The starting design is an antibody Fv set against D-3-phosphoglycerate dehydrogenase, a bacterial enzyme of serine biosynthesis.

Starting design: VH: EVQLVESGAEVKKPGSSVKVSCKASGGSFSVYYYSWVRQAPGQGLEWMGRIKPNTGEIRYAQKFQGRVTITADESTSTAYMELSSLRSEDTAVYYCARRGSGEMGYILAYWGQGTTVTVSS VL: QSALTQPASVSGSLGQSVTISCTGTSSNIGGDDYVSWYQQHPGKAPNLMIYDDLRAPGVSNRFSGSKSGNTASLTISGLQAEDEADYYCSSYAGGLTQVFGGGTKLTVL

Target: MAKVSLEKDKIKFLLVEGVHQKALESLRAAGYTNIEFHKGALDDEQLKESIRDAHFIGLRSRTHLTEDVINAAEKLVAIGCFCIGTNQVDLDAAAKRGIPGI

The predicted pose of the binder on its target:
Amino acid sequence: MAKVSLEKDKIKFLLVEGVHQKALESLRAAGYTNIEFHKGALDDEQLKESIRDAHFIGLRSRTHLTEDVINAAEKLVAIGCFCIGTNQVDLDAAAKRGIPGI
Amino acid sequence: EVQLVESGAEVKKPGSSVKVSCKASGGSFSVYYYSWVRQAPGQGLEWMGRIKPNTGEIRYAQKFQGRVTITADESTSTAYMELSSLRSEDTAVYYCARRGSGEMGYILAYWGQGTTVTVSS
Amino acid sequence: QSALTQPASVSGSLGQSVTISCTGTSSNIGGDDYVSWYQQHPGKAPNLMIYDDLRAPGVSNRFSGSKSGNTASLTISGLQAEDEADYYCSSYAGGLTQVFGGGTKLTVL
């Protein structure tokens, strides 16, 4: 049993607003299994809970990564924004955390 | 493949407590939500609550708030549901269920076989 | 007192089609999250069949799901004797709760 496959079982992708259903096939082919996919946006309480252990979040325009949400995202290392602009992401809070991908 | 194996049937007296276990195999344990759902004889399905073992995040249905305790033990890959102050109307089959991954998000994709709890004097 | 309303029973003849409805509100069925459908035979655990318009692995293409407004529907075509079971819809309700319909008993005539 390789260390890499245990790490991939622990790496969490949070995908909201139906972001890139086709990406699910690619992520599974690469050995990632901890994928949480939602067709819609999450309400604030659910978003803070779901993002807490996420390493990656993919989102569109209805999801707002406020400073409070980014601070709750204890393991977040990348943000994929699939919309026009990044005005829903608190860029100052993300920069303080060193989170790329905007 | 994911499997959920629950503990055996229980017969309890009113006023006591029951603790049902759910041992998971076939994947990572701690990164998924585990829900408890019960079904009284001839009745429908009733969601009781859920836990995410790696974060300890728990949600209880309002009806069971104060009587249900849901826990998890990562070292044994086992989730637990404890229901206290038992009454005859708590007689039911108690299921554990795990959410799916990918497009199945919060959907309860994997189910245990169920644990029959009978509350009688 | 289910949050989601299903008919108590439906029936259909072998080889015909039936549709089971599940009605909720804009905060659950009418929202963005999946509506799921479970089949339960007597003495068995529920089995996931459908989430929105997608089939769970191994589920026959005789089963299909749809949703319009606050109502979801499960359609079973080409009815077979083994389809006789209880059927439950489920959704996350607004926020962090999950709800089930009251269940529908399908009788195959």
């Amino acid at each position: 049993m390789a260390k890499v496959s245990l790490e991939k079982d622990k790496i969490k992708f949070l995908l909201v607003e139906g972001v890139h259903q086709k990406a699910l096939e690619s992520l599974r082919a690469a050995g990632y299994t901890n994928i949480e996919f939602h067709k819609g946006a999450l309400d604030d309480e659910q978003l803070k809970e779901s993002i807490r252990d996420a390493h990656f979040i993919g989102l569109r325009s209805r999801t707002h990564l406020t400073e409070d949400v980014i601070n709750a995202a204890e393991k977040l290392v990348a943000i994929g924004c699939f919309c026009i602009g990044t005005n829903q992401v608190d860029l100052d809070a993300a920069a303080k955390r060193g989170i790329p991908g905007i | 493949e994911v499997q959920l194996v629950e503990s055996g049937a229980e017969v309890k007296k009113p006023g006591s407590s029951v603790k049902v276990s759910c041992k998971a195999s076939g994947g990572s344990f701690s990164v998924y939500y585990y829900s408890w759902v019960r079904q009284a004889p001839g009745q429908g399905l009733e969601w009781m609550g859920r836990i995410k073992p790696n974060t300890g995040e728990i949600r209880y249905a309002q009806k069971f708030q104060g009587r249900v305790t849901i826990t998890a033990d990562e070292s044994t890959s086992t989730a637990y549901m404890e229901l206290s102050s038992l009454r005859s109307e708590d007689t039911a089959v108690y299921y554990c269920a795990r959410r799916g991954s990918g497009e199945m998000g919060y959907i309860l994709a994997y189910w245990g076989q169920g644990t029959t709890v009978t509350v009688s004097s | 007192q289910s949050a989601l309303t299903q008919p108590a029973s439906v029936s259909g003849s072998l080889g015909q089609s039936v549709t089971i409805s599940c009605t909720g509100t804009s905060s659950n069925i009418g929202g963005d999250d999946y509506v799921s459908w479970y089949q339960q035979h007597p003495g068995k655990a529920p089995n996931l069949m459908i989430y929105d318009d997608l089939r769970a692995p191994g589920v026959s293409n005789r089963f299909s799901g749809s949703k319009s407004g606050n109502t979801a529907s499960l359609t079973i075509s080409g009815l077979q004797a083994e389809d006789e079971a209880d059927y439950y819809c489920s959704s996350y309700a607004g926020g962090l709760t999950q709800v089930f319909g009251g269940g529908t008993k399908l009788t195959v005539l």

Every structure and binding outcome here is computed, not measured. Numbering runs sequentially along each chain. H: and L: mark the binder's heavy and light chains, and unprefixed residues belong to the target.

H:Tyr33 and H:Arg50 hold Glu49, while H:Lys52 pairs with Asp53. In CDR-H3, H:Gly102 makes a backbone-to-backbone hydrogen bond with Ile35 on a target strand. The light chain reaches Lys39, Gly40, Glu45 and Gln46. Each trial mutates the incumbent, the best design so far.

## Trial 1: H:R99N + L:Y34D

H:Arg99 in CDR-H3 grazes the strand, and L:Tyr34 in CDR-L1 rests on Phe37 and Lys39. Does H:R99N + L:Y34D favour binding or disfavour it?

The prediction strongly disfavours it. No reliable pose emerges, so the lost aromatic packing is only a possible cause.

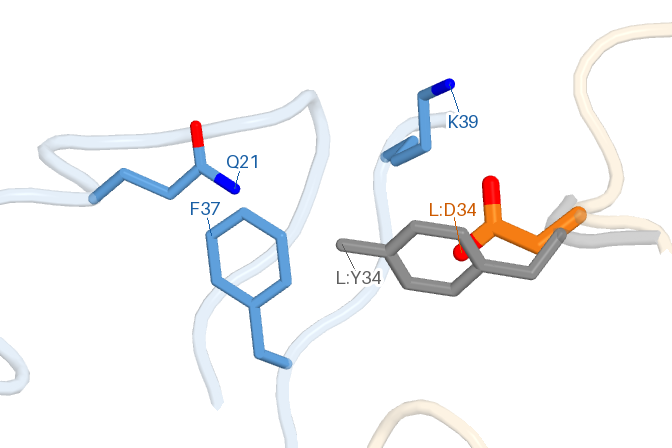
L:Y34D laid onto the earlier pose near Gln21, Phe37 and Lys39, with the old side chain gray, the new one orange and target residues blue. These views use one predicted model apiece and draw its polar contacts as dashes; the text goes by what most predictions agree on, which may be fewer bonds.

## Trial 2: H:N54I + H:E57I

In CDR-H2, H:Asn54 hydrogen-bonds to Asp53, while H:Glu57 pairs with Arg52 but lies against Glu49. What would you expect from H:N54I + H:E57I?

Expect stronger binding, probably, and this becomes the incumbent. H:Ile54 leans on Asp53 and H:Ile57 on Glu49. Relieving repulsion between the glutamates may outweigh the lost polar bonds.

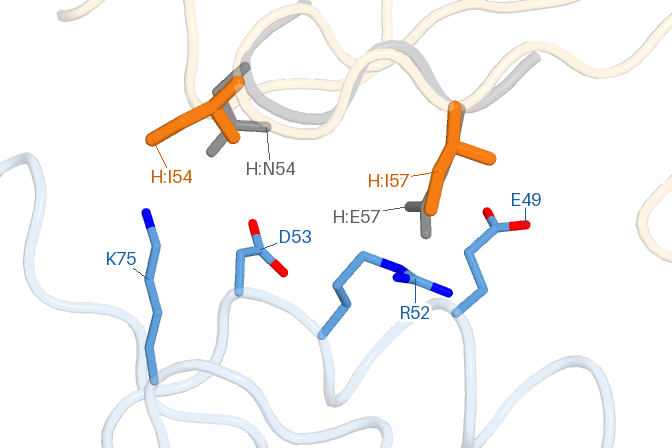
H:N54I + H:E57I beside Glu49, Arg52 and Asp53.

## Trial 3: H:G105Y + H:Y106W

In CDR-H3, H:Gly105 skims Phe37 and His38, while H:Tyr106 touches His38 and hydrogen-bonds to Gln46. How would H:G105Y + H:Y106W fare against the incumbent?

It is predicted to do better, and both mutations carry forward. H:Tyr105 packs against and hydrogen-bonds to Glu36, and H:Trp106 meets Gln46. H:Ser101 gains a bond to Thr33's backbone, though H:Lys52 and H:Arg99 lose bonds to the strand. The larger rings plausibly cover more surface.

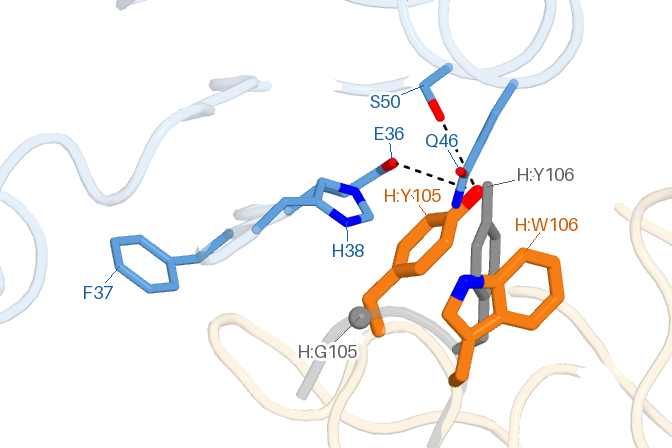
H:G105Y + H:Y106W near Glu36, His38 and Gln46.

## Trial 4: H:S28T + H:S101D

H:Ser28 in CDR-H1 brushes Asp9 and Lys10, and H:Ser101 bonds to Thr33's backbone. Does H:S28T + H:S101D make the binder stick better?

No, predicted binding worsens. H:Thr28 reaches Lys10, but H:Asp101 loses the backbone bond, perhaps because a carboxylate cannot donate a hydrogen bond as serine can.

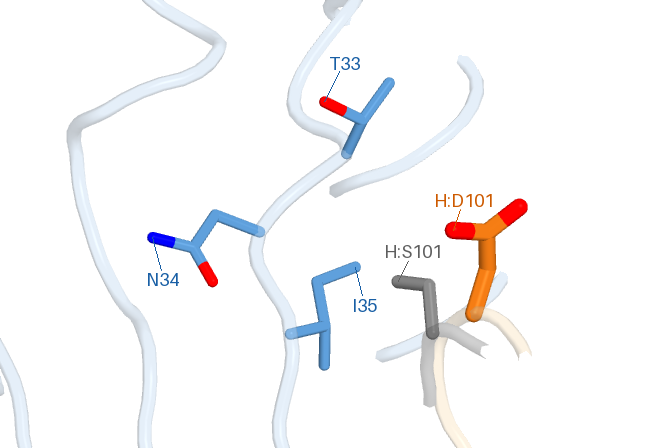
H:S101D beside Thr33, Asn34 and Ile35.

## Trial 5: H:V31N + H:K52Y

H:Val31 in CDR-H1 sits on Asn34, and H:Lys52 pairs with Asp53 near the like-charged Lys12. How does H:V31N + H:K52Y bind compared with the incumbent?

Far more weakly, by prediction. Removing a salt bridge and a nonpolar contact could be responsible, but there is no dependable pose to check.

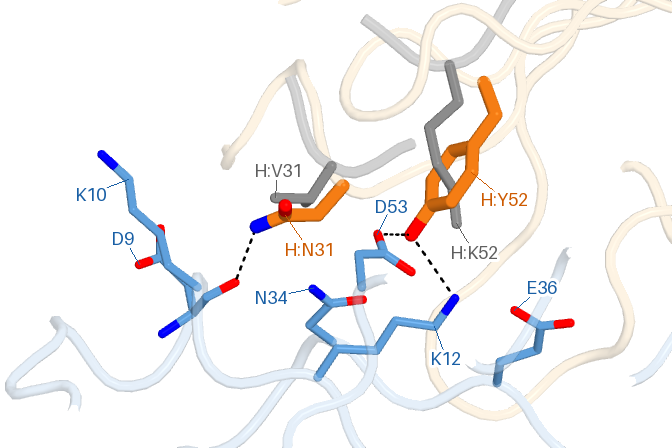
H:V31N + H:K52Y with Lys12, Asn34 and Asp53.

## Trial 6: H:I54R + L:Y34Q

H:Ile54 now only grazes Asp53 and Lys75, while L:Tyr34 lies against Lys39. Does H:I54R + L:Y34Q help binding or hinder it?

It is predicted to hinder it. H:Arg54 bonds to Lys10's backbone but brings positive charge near Lys75, and L:Gln34 finds no lasting contact. Either the repulsion or the missing ring could be costly.

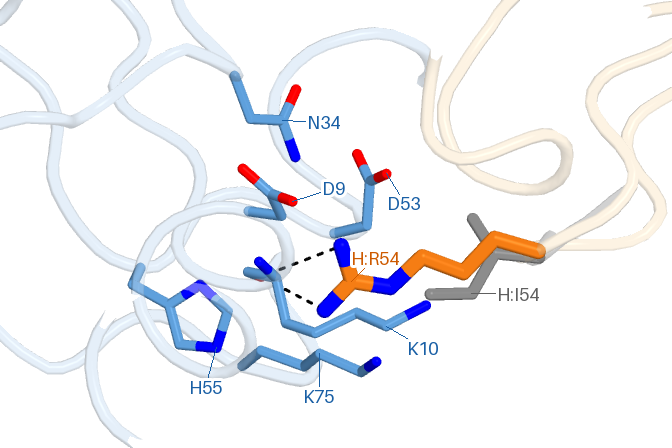
H:I54R among Lys10, Asp53 and Lys75.

## Trial 7: H:R50N + L:D32G + L:Y34F

H:Arg50 in CDR-H2 forms a salt bridge with Glu49, L:Asp32 touches Gly40, and L:Tyr34 touches Lys39. What should we expect of H:R50N + L:D32G + L:Y34F?

Expect weaker binding. L:Phe34 keeps its hold on Lys39, but H:Asn50 and L:Gly32 both disengage. The lost salt bridge is a likely contributor, though it is not tested alone.

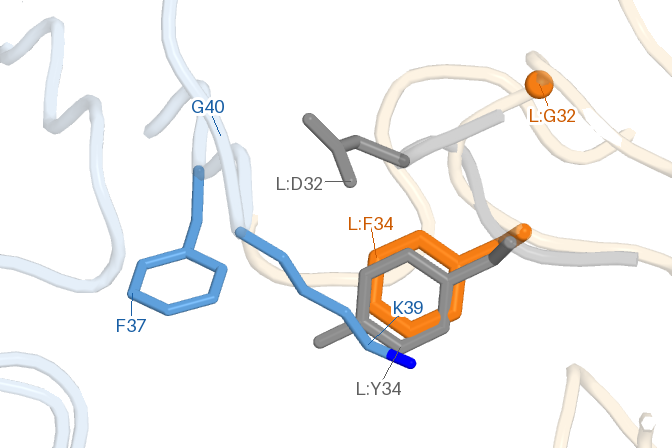
L:D32G + L:Y34F beside Phe37, Lys39 and Gly40.

## Trial 8: H:I57E + H:R59H + L:D32N

H:Ile57 rests on Glu49, nearby H:Arg59 skims Glu45 and Glu49, and L:Asp32 meets Gly40. How would a binder carrying H:I57E + H:R59H + L:D32N fare?

Far worse than the incumbent, the prediction says. H:Glu57 regains Arg52 but again crowds Glu49, which H:His59 also touches, and L:Asn32 loosens from Gly40. Renewed repulsion may contribute, as may the loss of CDR-H3 bonds to Phe37 and Arg28.

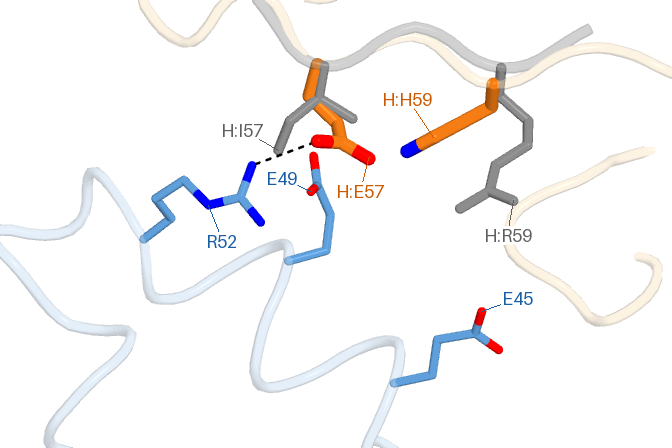
H:I57E + H:R59H near Glu45, Glu49 and Arg52.

## Trial 9: H:R59S + H:S101K + H:E103D

H:Arg59 lightly touches Glu45 and Glu49, and H:Ser101 bonds to Thr33. H:Glu103 lies on Leu24 and Phe37, hydrogen-bonds to Gln21 and pairs with Arg28. Does H:R59S + H:S101K + H:E103D tighten the grip?

No, predicted binding falls sharply, with no trustworthy pose. Aspartate may be too short and lysine too bulky for their CDR-H3 sites, but no contacts confirm this.

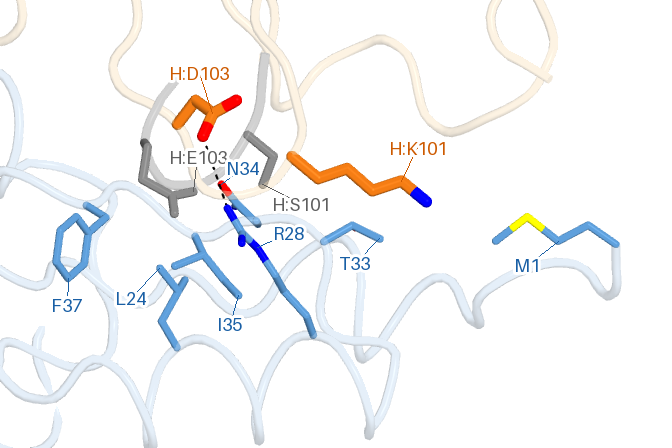
H:S101K + H:E103D with Leu24, Arg28, Thr33 and Phe37.

## Trial 10: H:Y33K + H:I54W

H:Tyr33 in CDR-H1 hydrogen-bonds to Glu49, and H:Ile54 brushes Asp53 and Lys75. How does H:Y33K + H:I54W compare with the incumbent?

It is modelled to bind more weakly. H:Lys33 forms a salt bridge with Glu49 and H:Trp54 covers Lys10 and Asp53, though H:Thr55 leaves Arg52. These reasonable-looking contacts do not explain the decline.

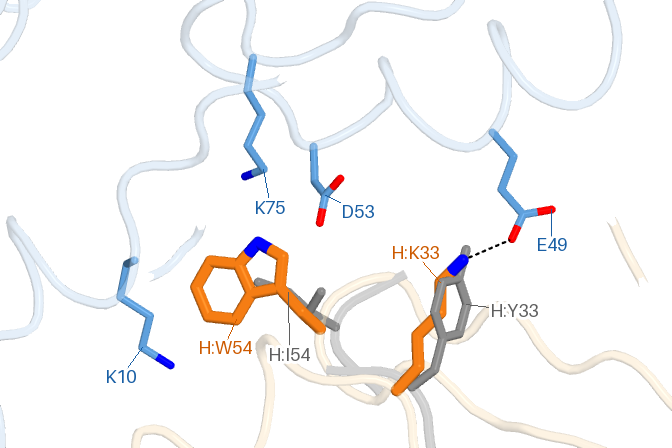
H:Y33K + H:I54W near Lys10, Glu49 and Asp53.

## Trial 11: H:G102L + L:D32H

H:Gly102 bonds backbone to backbone with Ile35 and Phe37, and L:Asp32 sits on Gly40. Does H:G102L + L:D32H favour binding or disfavour it?

It disfavours predicted binding. H:Leu102 touches Arg28 and Ile35, but the backbone pairing disappears, along with its neighbours' bonds to Thr33 and Arg28. L:His32 only grazes Asp43 and Gln46. The leucine may push CDR-H3 off the strand.

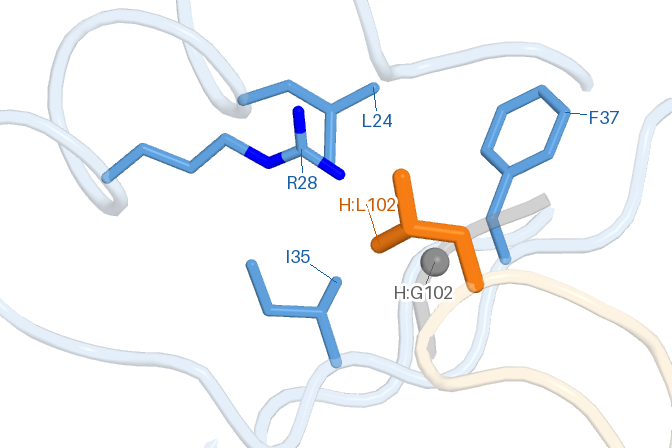
H:G102L among Leu24, Arg28, Ile35 and Phe37.

## Trial 12: H:I57K + H:E103W

H:Ile57 contacts Glu49, while H:Glu103 engages Gln21, Leu24, Arg28 and Phe37. What would you expect from H:I57K + H:E103W?

Expect much weaker binding. H:Lys57 stays against Glu49. H:Trp103 lies on Gln21, Leu24 and Phe37 without glutamate's polar bonds, and H:Gly102 loses its bond to Phe37. The bulky ring may unseat the loop.

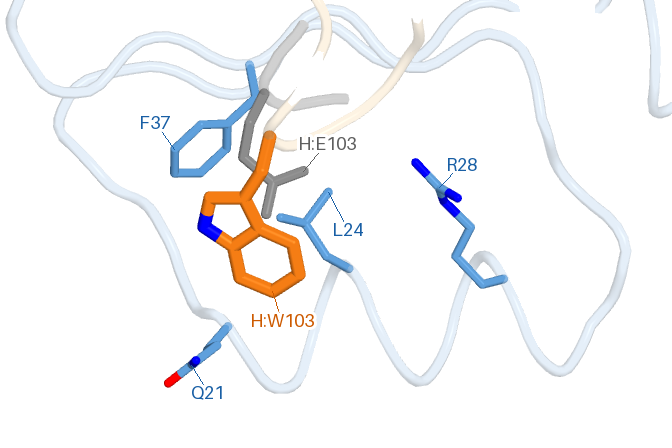
H:E103W beside Gln21, Leu24, Arg28 and Phe37.

## Trial 13: H:S101A + L:L96H

H:Ser101 bonds to Thr33, and L:Leu96 in CDR-L3 rests on Glu45 and Gln46 in a helix. How would H:S101A + L:L96H fare?

It is predicted to do far worse than the incumbent. H:Ala101 touches Thr33 without the hydrogen bond. L:His96 bonds to Glu49, while H:Tyr33 loses its bond there and H:Gly102 loses its bond to Phe37. The new interaction may come at the expense of established ones.

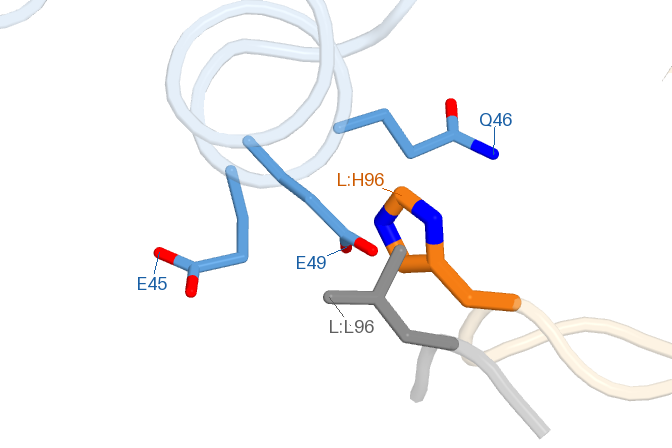
L:L96H against Glu45, Gln46 and Glu49.

## Trial 14: H:S28R + H:Y33F

H:Ser28 skims Asp9 and Lys10, and H:Tyr33 hydrogen-bonds to Glu49. Does H:S28R + H:Y33F make the binder stick better?

No, computed binding gets worse. H:Arg28 presses against the like-charged Lys10, and H:Phe33, lacking the hydroxyl, lets go of Glu49. Either change could be to blame.

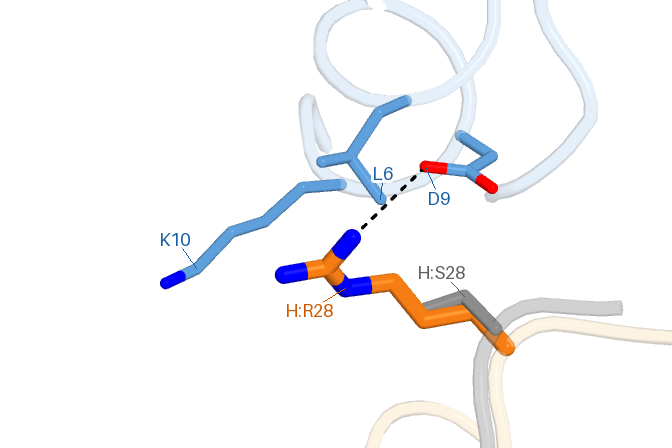
H:S28R near Leu6, Asp9 and Lys10.

## Trial 15: H:Y32W + H:I54Y + H:I57Y

H:Tyr32 in CDR-H1 now just brushes Thr33, H:Ile54 grazes Asp53 and Lys75, and H:Ile57 lies on Glu49. How does H:Y32W + H:I54Y + H:I57Y bind compared with the incumbent?

More tightly, by prediction, so it takes over. H:Tyr54 rests on Lys10, and H:Tyr57 spans Arg52 and Asp53 while hydrogen-bonding to Glu74. H:Trp32 makes only glancing contact. H:Trp106 gains a bond to His38 as H:Glu103 loses its bond to Gln21. Tyrosine may suit this charged surface by offering a broad ring and a polar tip without added charge.

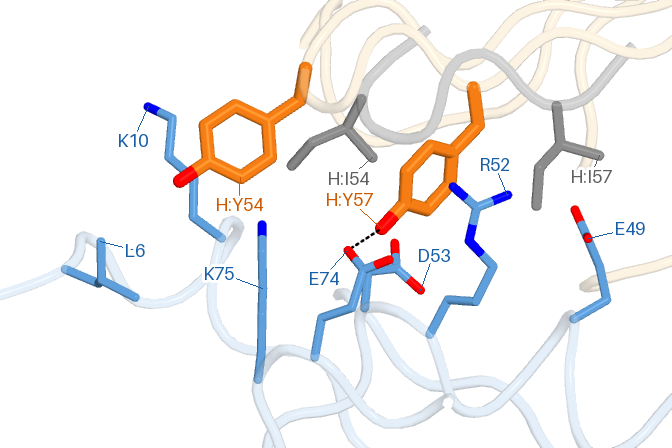
H:I54Y + H:I57Y with Lys10, Arg52, Asp53 and Glu74.

## What the target wants

The best design comes from trial 15 and carries H:Y32W + H:N54Y + H:E57Y + H:G105Y + H:Y106W relative to the start. It is predicted to bind far better than the start, with moderate confidence in its interface.

Final design: VH: EVQLVESGAEVKKPGSSVKVSCKASGGSFSVWYYSWVRQAPGQGLEWMGRIKPYTGYIRYAQKFQGRVTITADESTSTAYMELSSLRSEDTAVYYCARRGSGEMYWILAYWGQGTTVTVSS VL: QSALTQPASVSGSLGQSVTISCTGTSSNIGGDDYVSWYQQHPGKAPNLMIYDDLRAPGVSNRFSGSKSGNTASLTISGLQAEDEADYYCSSYAGGLTQVFGGGTKLTVL

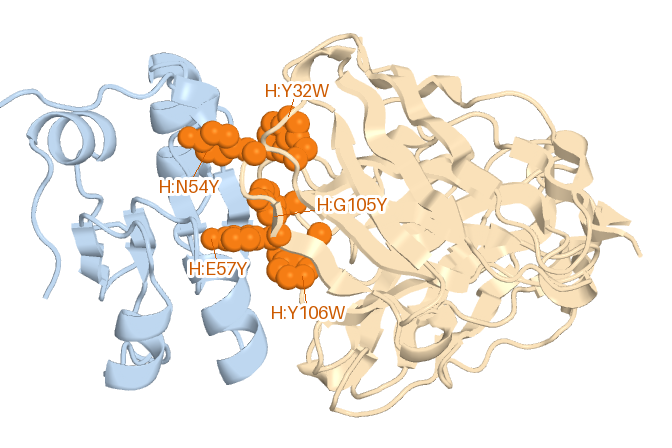
The final complex, with the target pale blue, the binder pale orange and side chains that differ from the start as orange spheres.

Because mutations always come in groups here, preferences at single positions are inferences. Along the target's strand, the predictions favour a close-fitting CDR-H3: a small hydrogen-bond donor at H:Ser101, an unobstructed backbone at H:Gly102, glutamate's reach at H:Glu103, and large aromatics at H:Tyr105 and H:Trp106.

Around Glu49 and Asp53, they favour the hydroxyl of H:Tyr33 and the positive charges of H:Arg50, H:Lys52 and H:Arg59, flanked by neutral rings at H:Tyr54 and H:Tyr57. On the light chain, they favour keeping aromatic L:Tyr34 and acidic L:Asp52 at Lys39, with nonpolar L:Leu96 on the helix.

They argue against adding negative charge beside Glu49 or positive charge beside Lys10 and Lys75. They also argue against crowding H:Ser101 through H:Glu103, where a new side-chain contact seems a poor trade for hydrogen bonds to the target's backbone.